# Reading a nanobody interface with acylphosphatase

How does a binder cover a surface where greasy and charged side chains lie side by side? This site on acylphosphatase mixes methionine, proline and aromatic rings with hydroxyls, acids and arginines. Burying nonpolar groups is favorable, but polar groups that lose their water need new partners.

Target sequence: MGSKNKKLVRAHIRIYGLVQGVFFRSTMRDMAYRLGVTGWVRNLPDGSVEAVIEGPEDKVRELINWAHEGPPLARVERVEVEWEEYKGEFKDFRIRYDWW

Starting nanobody sequence: ELQLVESGGGLVQAGGSLTVSCAASGFTLSEDRMHWSRQAPGKERELVATIGISGWIDYADTVKGRFTISRDNAKNTLYLQMNSLKPEDTAMYYCARYTLLFPVKTYWGQGTQVTVSG

Structure prediction before any mutation:
Amino acid sequence: MGSKNKKLVRAHIRIYGLVQGVFFRSTMRDMAYRLGVTGWVRNLPDGSVEAVIEGPEDKVRELINWAHEGPPLARVERVEVEWEEYKGEFKDFRIRYDWW
Amino acid sequence: ELQLVESGGGLVQAGGSLTVSCAASGFTLSEDRMHWSRQAPGKERELVATIGISGWIDYADTVKGRFTISRDNAKNTLYLQMNSLKPEDTAMYYCARYTLLFPVKTYWGQGTQVTVSG
Repeated sequence: MGSKNKKLVRAHIRIYGLVQGVFFRSTMRDMAYRLGVTGWVRNLPDGSVEAVIEGPEDKVRELINWAHEGPPLARVERVEVEWEEYKGEFKDFRIRYDWW
Repeated sequence: ELQLVESGGGLVQAGGSLTVSCAASGFTLSEDRMHWSRQAPGKERELVATIGISGWIDYADTVKGRFTISRDNAKNTLYLQMNSLKPEDTAMYYCARYTLLFPVKTYWGQGTQVTVSG
């Protein structure tokens, strides 16, 4: 029987503020690798950052908590979180550029 | 004892090149996310370039194509090669370590001055 903190979750988040041009996406990728969570992050045309994160609940929450602060010189105003059903969809955490 | 020591700053003519260095001690540079930032007089500090733990590199739009970040893991040293320098690049250049541990923390060096004369 494993730890109760090994429950797998999925979060879809949107990050608002001064969050583009501050290396938010690449920093988030590094954080995700350290935490062992998977998913993706991208910039949106309205200036916000969007991500989907899967992994152990405590690690996913840790990444979301970090996202409220952001990398150095970011000014995060708001983080919207939607919890979704875990799908095991991702093998790594990547930055997405393919919306263009 | 953790230290970040920048060097290599100086006076350079517009259009010229300069490389600044950041010697790290007390930690292994490749294990953390490293940044170059700069601050011009009367302006806010801005991020210039970063290299992540996986080797992923990113640049501010204002320097892309002109500046190159790199690291030498054997010397535990971070570099910023600056080409096609403009007077607007005049600033104090800071090396920074960003830990990817919780709570996250940024460690700044004392900076090295780069002055670009027109």

All structures and outcomes here are computed, not measured. Residues are numbered sequentially along each chain, not by an antibody scheme. Each mutant is made from, and compared with, the working design, meaning the best one so far.

## R33W

What happens when tryptophan replaces the binder's Arg33 in CDR1?

Result: The modelled interaction gets much weaker. Arg33 forms a salt bridge with target Asp30 and hydrogen bonds to target Ser26 and Thr27. The mutant cannot be placed reliably, but a bulky, neutral indole is probably a poor substitute in this polar network.

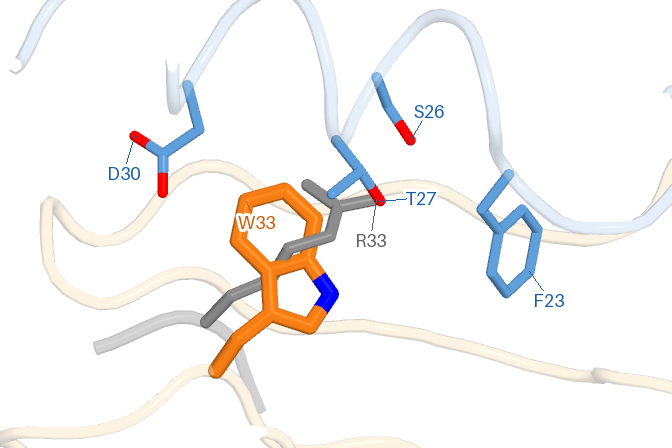
R33W beside target Ser26, Thr27 and Asp30, with the old side chain gray, the new one orange and the target's residues blue. Each close-up shows one of several predicted models, with close polar atoms joined by dashes; the text goes by what most predictions agree on, which may be fewer bonds.

## T50I/Y59V

How does CDR2 respond to isoleucine at 50 and valine at 59?

Result: The pair is predicted to destabilize the complex. Binder Thr50 rests against target Phe23, which binder Tyr59 only grazes. With no dependable structure for the mutant, the cause remains open.

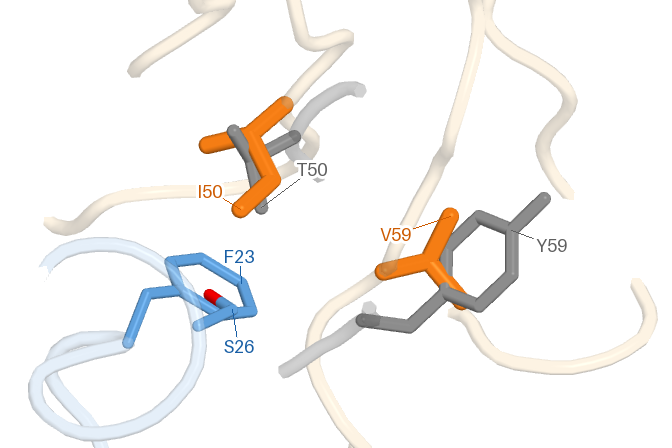
T50I/Y59V with target Phe23 and Ser26.

## I53L/L100I

Does it matter if leucine and isoleucine trade places between CDR2 and CDR3?

Result: The modelled interaction is about as strong as before. Binder residue 53 keeps its packing and backbone hydrogen bond with target Asp30, and residue 100 still lies against target Asp30, Met31 and Arg34. The isomers seem to do similar jobs, and neither mutation is kept.

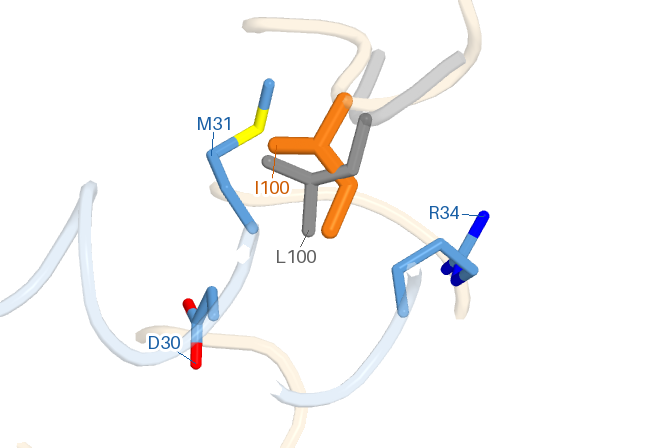
L100I with target Asp30, Met31 and Arg34.

## R33Y/L100I

What if that CDR3 isoleucine comes with tyrosine at binder position 33?

Result: The modelled interaction weakens, and the mutant's position on the target is uncertain. Since L100I is tolerated alongside I53L, suspicion falls on the loss of arginine, whose salt bridge to target Asp30 tyrosine cannot reproduce.

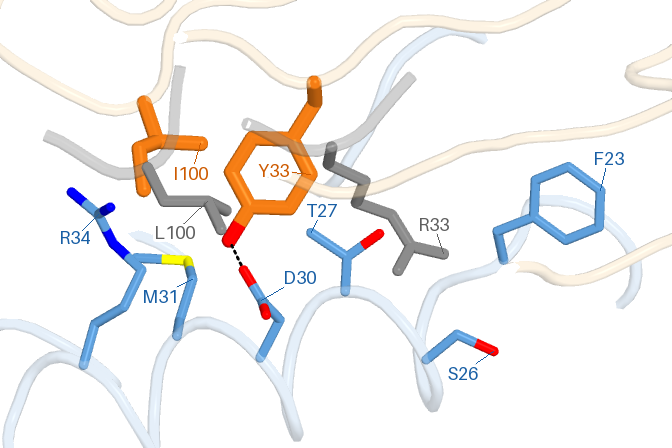
R33Y/L100I with target Ser26, Thr27, Asp30, Met31 and Arg34.

## V104A

What follows from trimming the binder's Val104 in CDR3 to alanine?

Result: This mutation is predicted to stabilize the complex, and it enters the working design. Valine packs against target Met31 and Trp66, whereas alanine only brushes them and Glu69. Elsewhere, binder Tyr98 gains a hydrogen bond to the backbone of target Gly70 and contact with Pro71, while binder Arg33 adds packing against target Asp30. The smaller side chain may let its neighbors settle more closely.

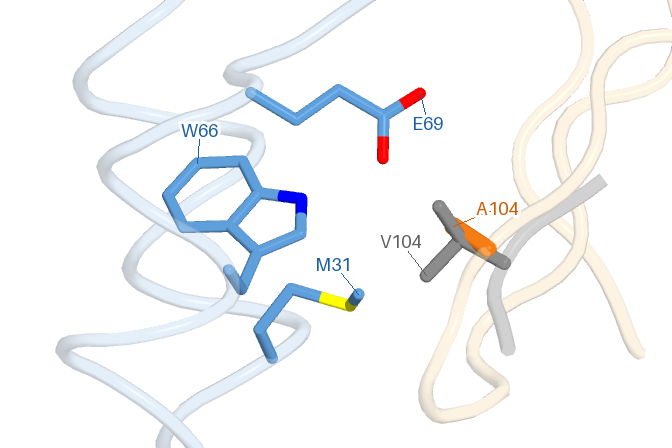
V104A with target Met31, Trp66 and Glu69.

## H35Y/T106M

What do tyrosine at 35 in CDR1 and methionine at 106 in CDR3 change?

Result: Predicted stability hardly moves, so the working design stands. Both positions still touch target Pro72, and the tyrosine adds contact with target Phe23 and a hydrogen bond to Thr27. Losses elsewhere, including a salt bridge from binder Glu44 to target Arg75, may cancel those gains.

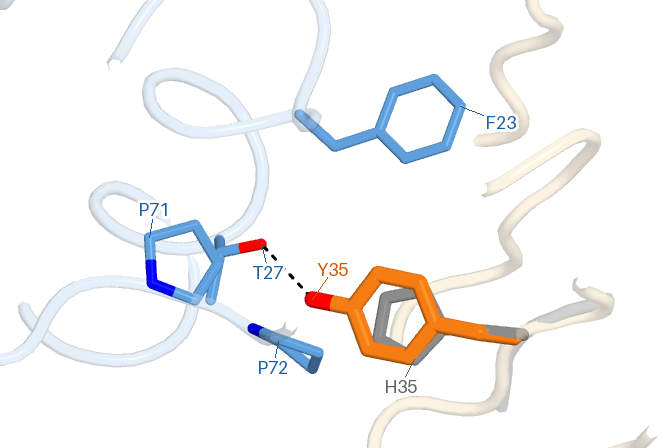
H35Y with target Phe23, Thr27, Pro71 and Pro72.

## S54R/W56S

Suppose CDR2 takes arginine at 54 and exchanges its tryptophan at 56 for serine: which way does the balance tip?

Result: The modelled interaction gets stronger, and both mutations carry forward. Binder Ser54 scarcely reaches target Asp30, but Arg54 lies against target Tyr33. At binder position 56, packing against target Arg29 gives way to a hydrogen bond with it. Arginine often sits well on aromatic rings, and a hydroxyl suits a guanidinium partner, so either mutation could contribute.

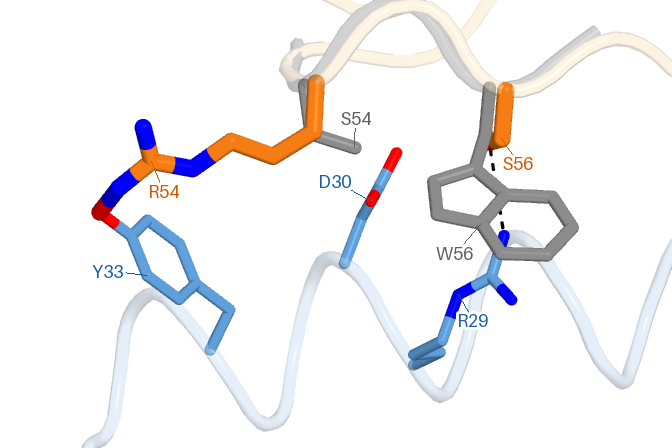
S54R/W56S with target Arg29, Asp30 and Tyr33.

## L100F

How does phenylalanine compare with the binder's Leu100 in CDR3?

Result: The ring is predicted to destabilize the complex. It meets the same target residues, Asp30, Met31 and Arg34, but packing is lost between binder Phe102 and target Trp66, and between binder Arg33 and target Asp30. The added bulk plausibly displaces nearby side chains.

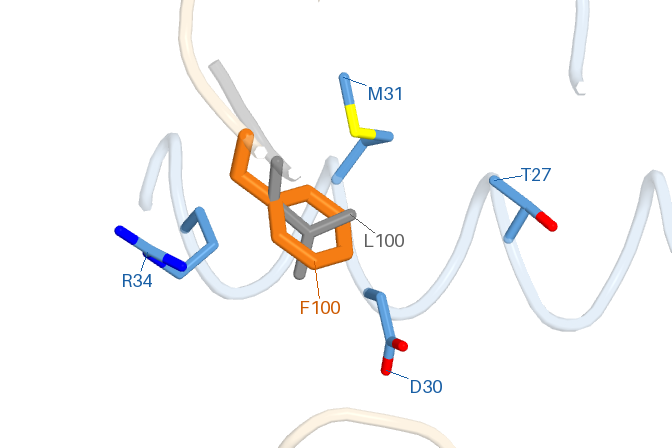
L100F with target Thr27, Asp30, Met31 and Arg34.

## G52S/L100K

What about lysine at that position, together with serine for Gly52 in CDR2?

Result: The modelled interaction becomes far weaker. Binder Lys100 packs against target Arg34 and makes a backbone hydrogen bond to it, but gives up leucine's contacts with Asp30 and Met31. Binder residue 52 stays marginal, while binder Arg33 and Ile53 lose hydrogen bonds to target Thr27 and Asp30, respectively. A positive charge may fit badly beside methionine and arginine, although replacing glycine could also disturb CDR2.

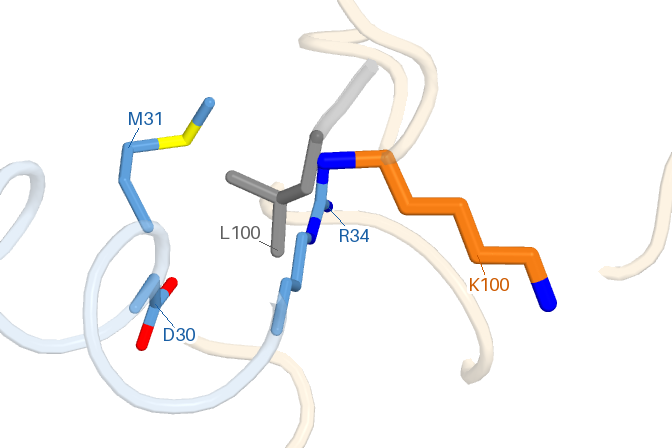
L100K with target Asp30, Met31 and Arg34.

## R54F/S56D

Where do phenylalanine at 54 and aspartate at 56 leave CDR2?

Result: The complex is predicted to be about equally stable, and the pair is not adopted. Binder Phe54 preserves the contact with target Tyr33. Binder Asp56 loses serine's hydrogen bond to target Arg29 and sits near the like charge of Asp30, while binder Arg33 sheds some hydrogen bonds. These contacts look unfavorable and do not explain the even outcome.

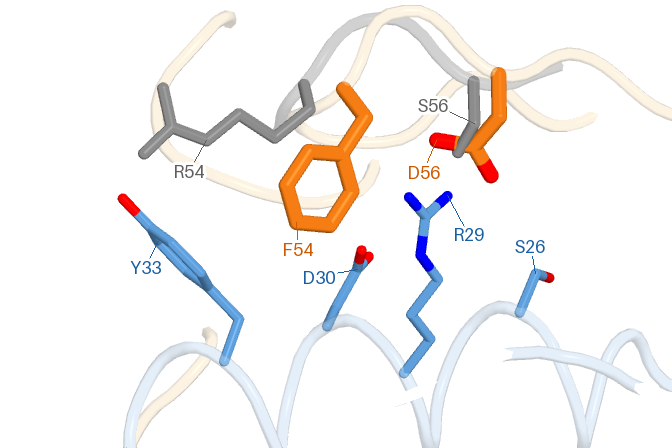
R54F/S56D with target Ser26, Arg29, Asp30 and Tyr33.

## R33Y/F102M

How does the binder fare with tyrosine at 33 in CDR1 and methionine at 102 in CDR3?

Result: Together they are predicted to destabilize the complex greatly. The tyrosine still hydrogen bonds to target Ser26 and Thr27, but the salt bridge to Asp30 and the bond to the Ser26 backbone are gone. Methionine retains phenylalanine's contacts with target Met31, Leu35 and Trp66, which makes the missing arginine the likelier cause.

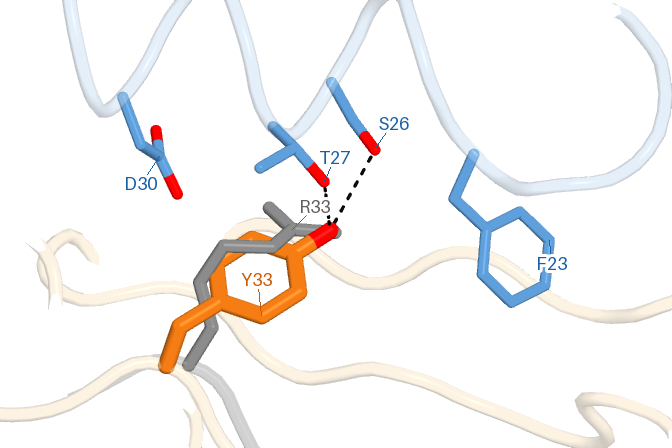
R33Y with target Phe23, Ser26, Thr27 and Asp30.

## R33Y/Y98S

And if R33Y is paired with serine in place of CDR3's Tyr98?

Result: A much weaker modelled interaction follows, with no trustworthy placement of the mutant. In the working design, Tyr98 lies against target Thr27, Pro71 and Pro72 and hydrogen bonds to Trp66 and the Gly70 backbone. Serine is probably too short to span these partners, and the binder loses Arg33's charge as well.

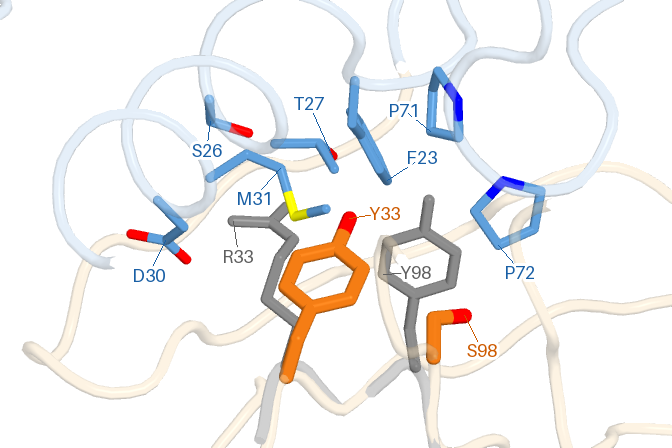
R33Y/Y98S laid onto the working design's pose, with target Ser26, Thr27, Asp30, Pro71 and Pro72.

## R33L/F102H

What comes of making binder position 33 nonpolar with leucine and position 102 more polar with histidine?

Result: The modelled interaction weakens sharply. Leucine keeps only packing against target Thr27, with none of arginine's polar bonds. Histidine touches and hydrogen bonds to target Glu62 but leaves the hydrophobic patch of Met31, Leu35 and Trp66. Both losses could matter, and their shares cannot be separated.

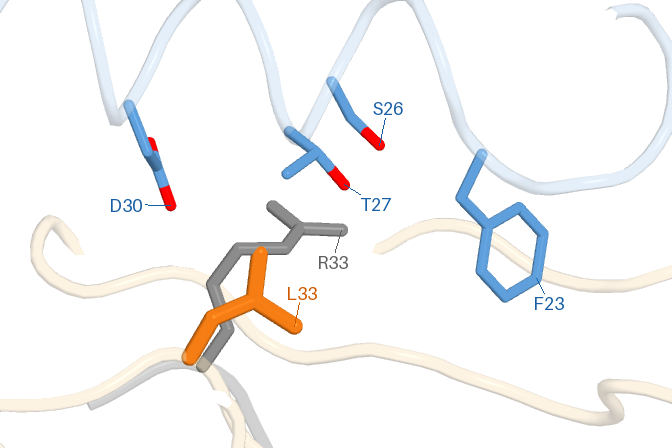
R33L with target Phe23, Ser26, Thr27 and Asp30.

## H35V/L100V

What is the effect of valine at both 35 in CDR1 and 100 in CDR3?

Result: The pair is predicted to stabilize the complex and joins the working design. Binder His35 touches target Pro72, whereas Val35 has no consistent partner on the target. Binder Val100 holds leucine's contacts with target Asp30, Met31 and Arg34 and adds a backbone hydrogen bond to Arg34. A shorter side chain may let the loop approach the helix, though neither mutation is tested alone.

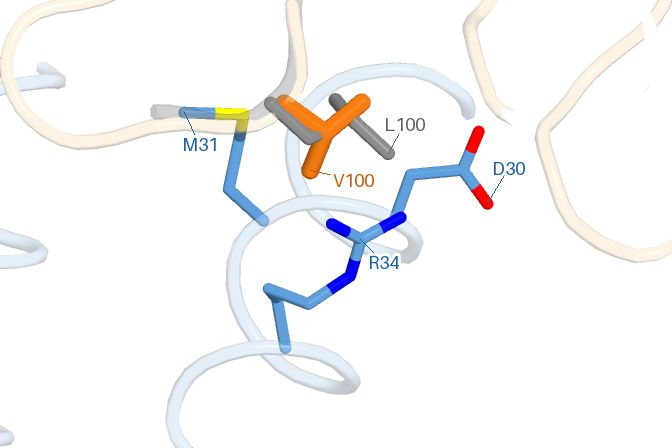
L100V with target Asp30, Met31 and Arg34.

## Y98A

What does the model make of alanine in place of the binder's Tyr98?

Result: The modelled interaction gets weaker. Alanine touches only target Pro72, and the hydrogen bonds to Trp66 and Gly70 disappear. Binder Val100 also loses its backbone bond to target Arg34, suggesting that the tyrosine helps position the rest of CDR3.

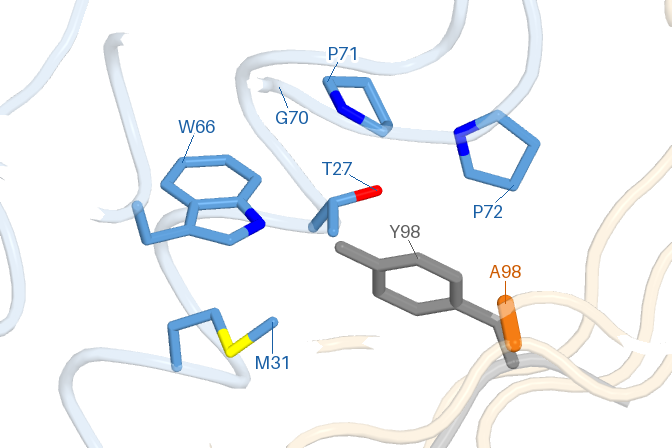
Y98A with target Thr27, Trp66, Gly70, Pro71 and Pro72.

## R33Y/R54G

How does the binder respond when Arg33 in CDR1 becomes tyrosine and Arg54 in CDR2 becomes glycine?

Result: A large destabilization of the complex is predicted. The mutations remove the charge that pairs with target Asp30 and the side chain that meets target Tyr33. Either loss may count, but the mutant's geometry is too uncertain to interpret.

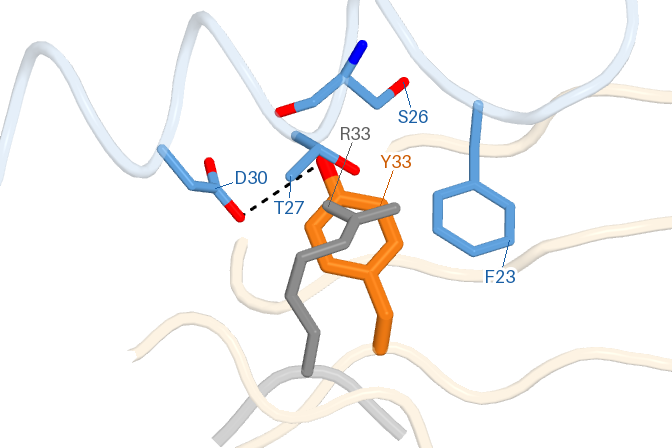
R33Y with target Phe23, Ser26, Thr27 and Asp30.

## R33T/V100Q

What happens with neutral polar side chains, threonine and glutamine, at binder positions 33 and 100?

Result: The modelled interaction is far weaker, and no convincing arrangement emerges. Threonine lacks arginine's reach and charge, while glutamine may suit the surface around target Met31 less well than valine does.

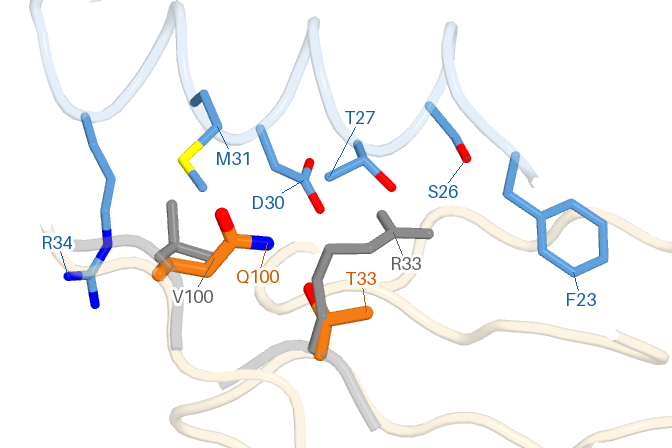
R33T/V100Q with target Ser26, Thr27, Asp30, Met31 and Arg34.

## H35V/S54R/W56S/L100V/V104A

The best design overall carries these mutations. Its modelled interaction is much stronger than the starting nanobody's, and its interface is predicted with confidence.

Final sequence: ELQLVESGGGLVQAGGSLTVSCAASGFTLSEDRMVWSRQAPGKERELVATIGIRGSIDYADTVKGRFTISRDNAKNTLYLQMNSLKPEDTAMYYCARYTVLFPAKTYWGQGTQVTVSG

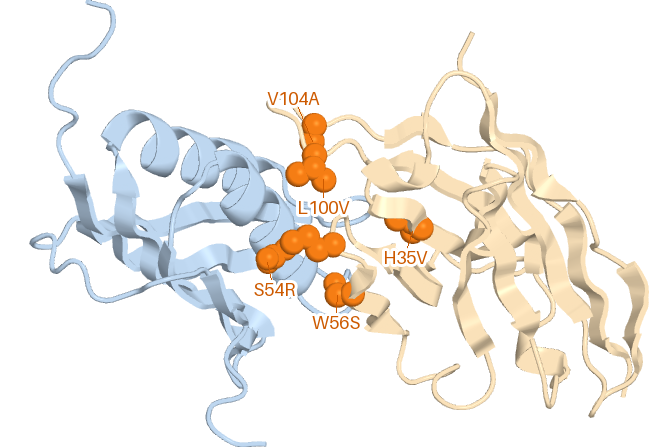
The whole final complex, with the target pale blue, the binder pale orange and the side chains that differ from the start as orange spheres.

So what does this target want from a binder? The predictions favor arginine at binder position 33, where it pairs with target Asp30 and hydrogen bonds to Ser26 and Thr27. Every mutant lacking it has a weaker modelled interaction. They also favor tyrosine at 98, reaching target Trp66 and the loop from Gly70 to Pro72. Binder Phe102 covers the hydrophobic patch around target Met31, although its contribution is never isolated, and framework Leu47, never varied, meets target Val22, Phe23 and Leu73.

Around this core, the predictions prefer modest size: alanine at binder position 104, and valine at 100 together with valine at 35. In CDR2 they favor arginine at 54 against target Tyr33, combined with serine at 56 bonding to target Arg29, though phenylalanine and aspartate together do about as well. They argue against cutting back binder Tyr98, against a bulky ring at 100 and, less certainly, against a long polar or charged side chain there.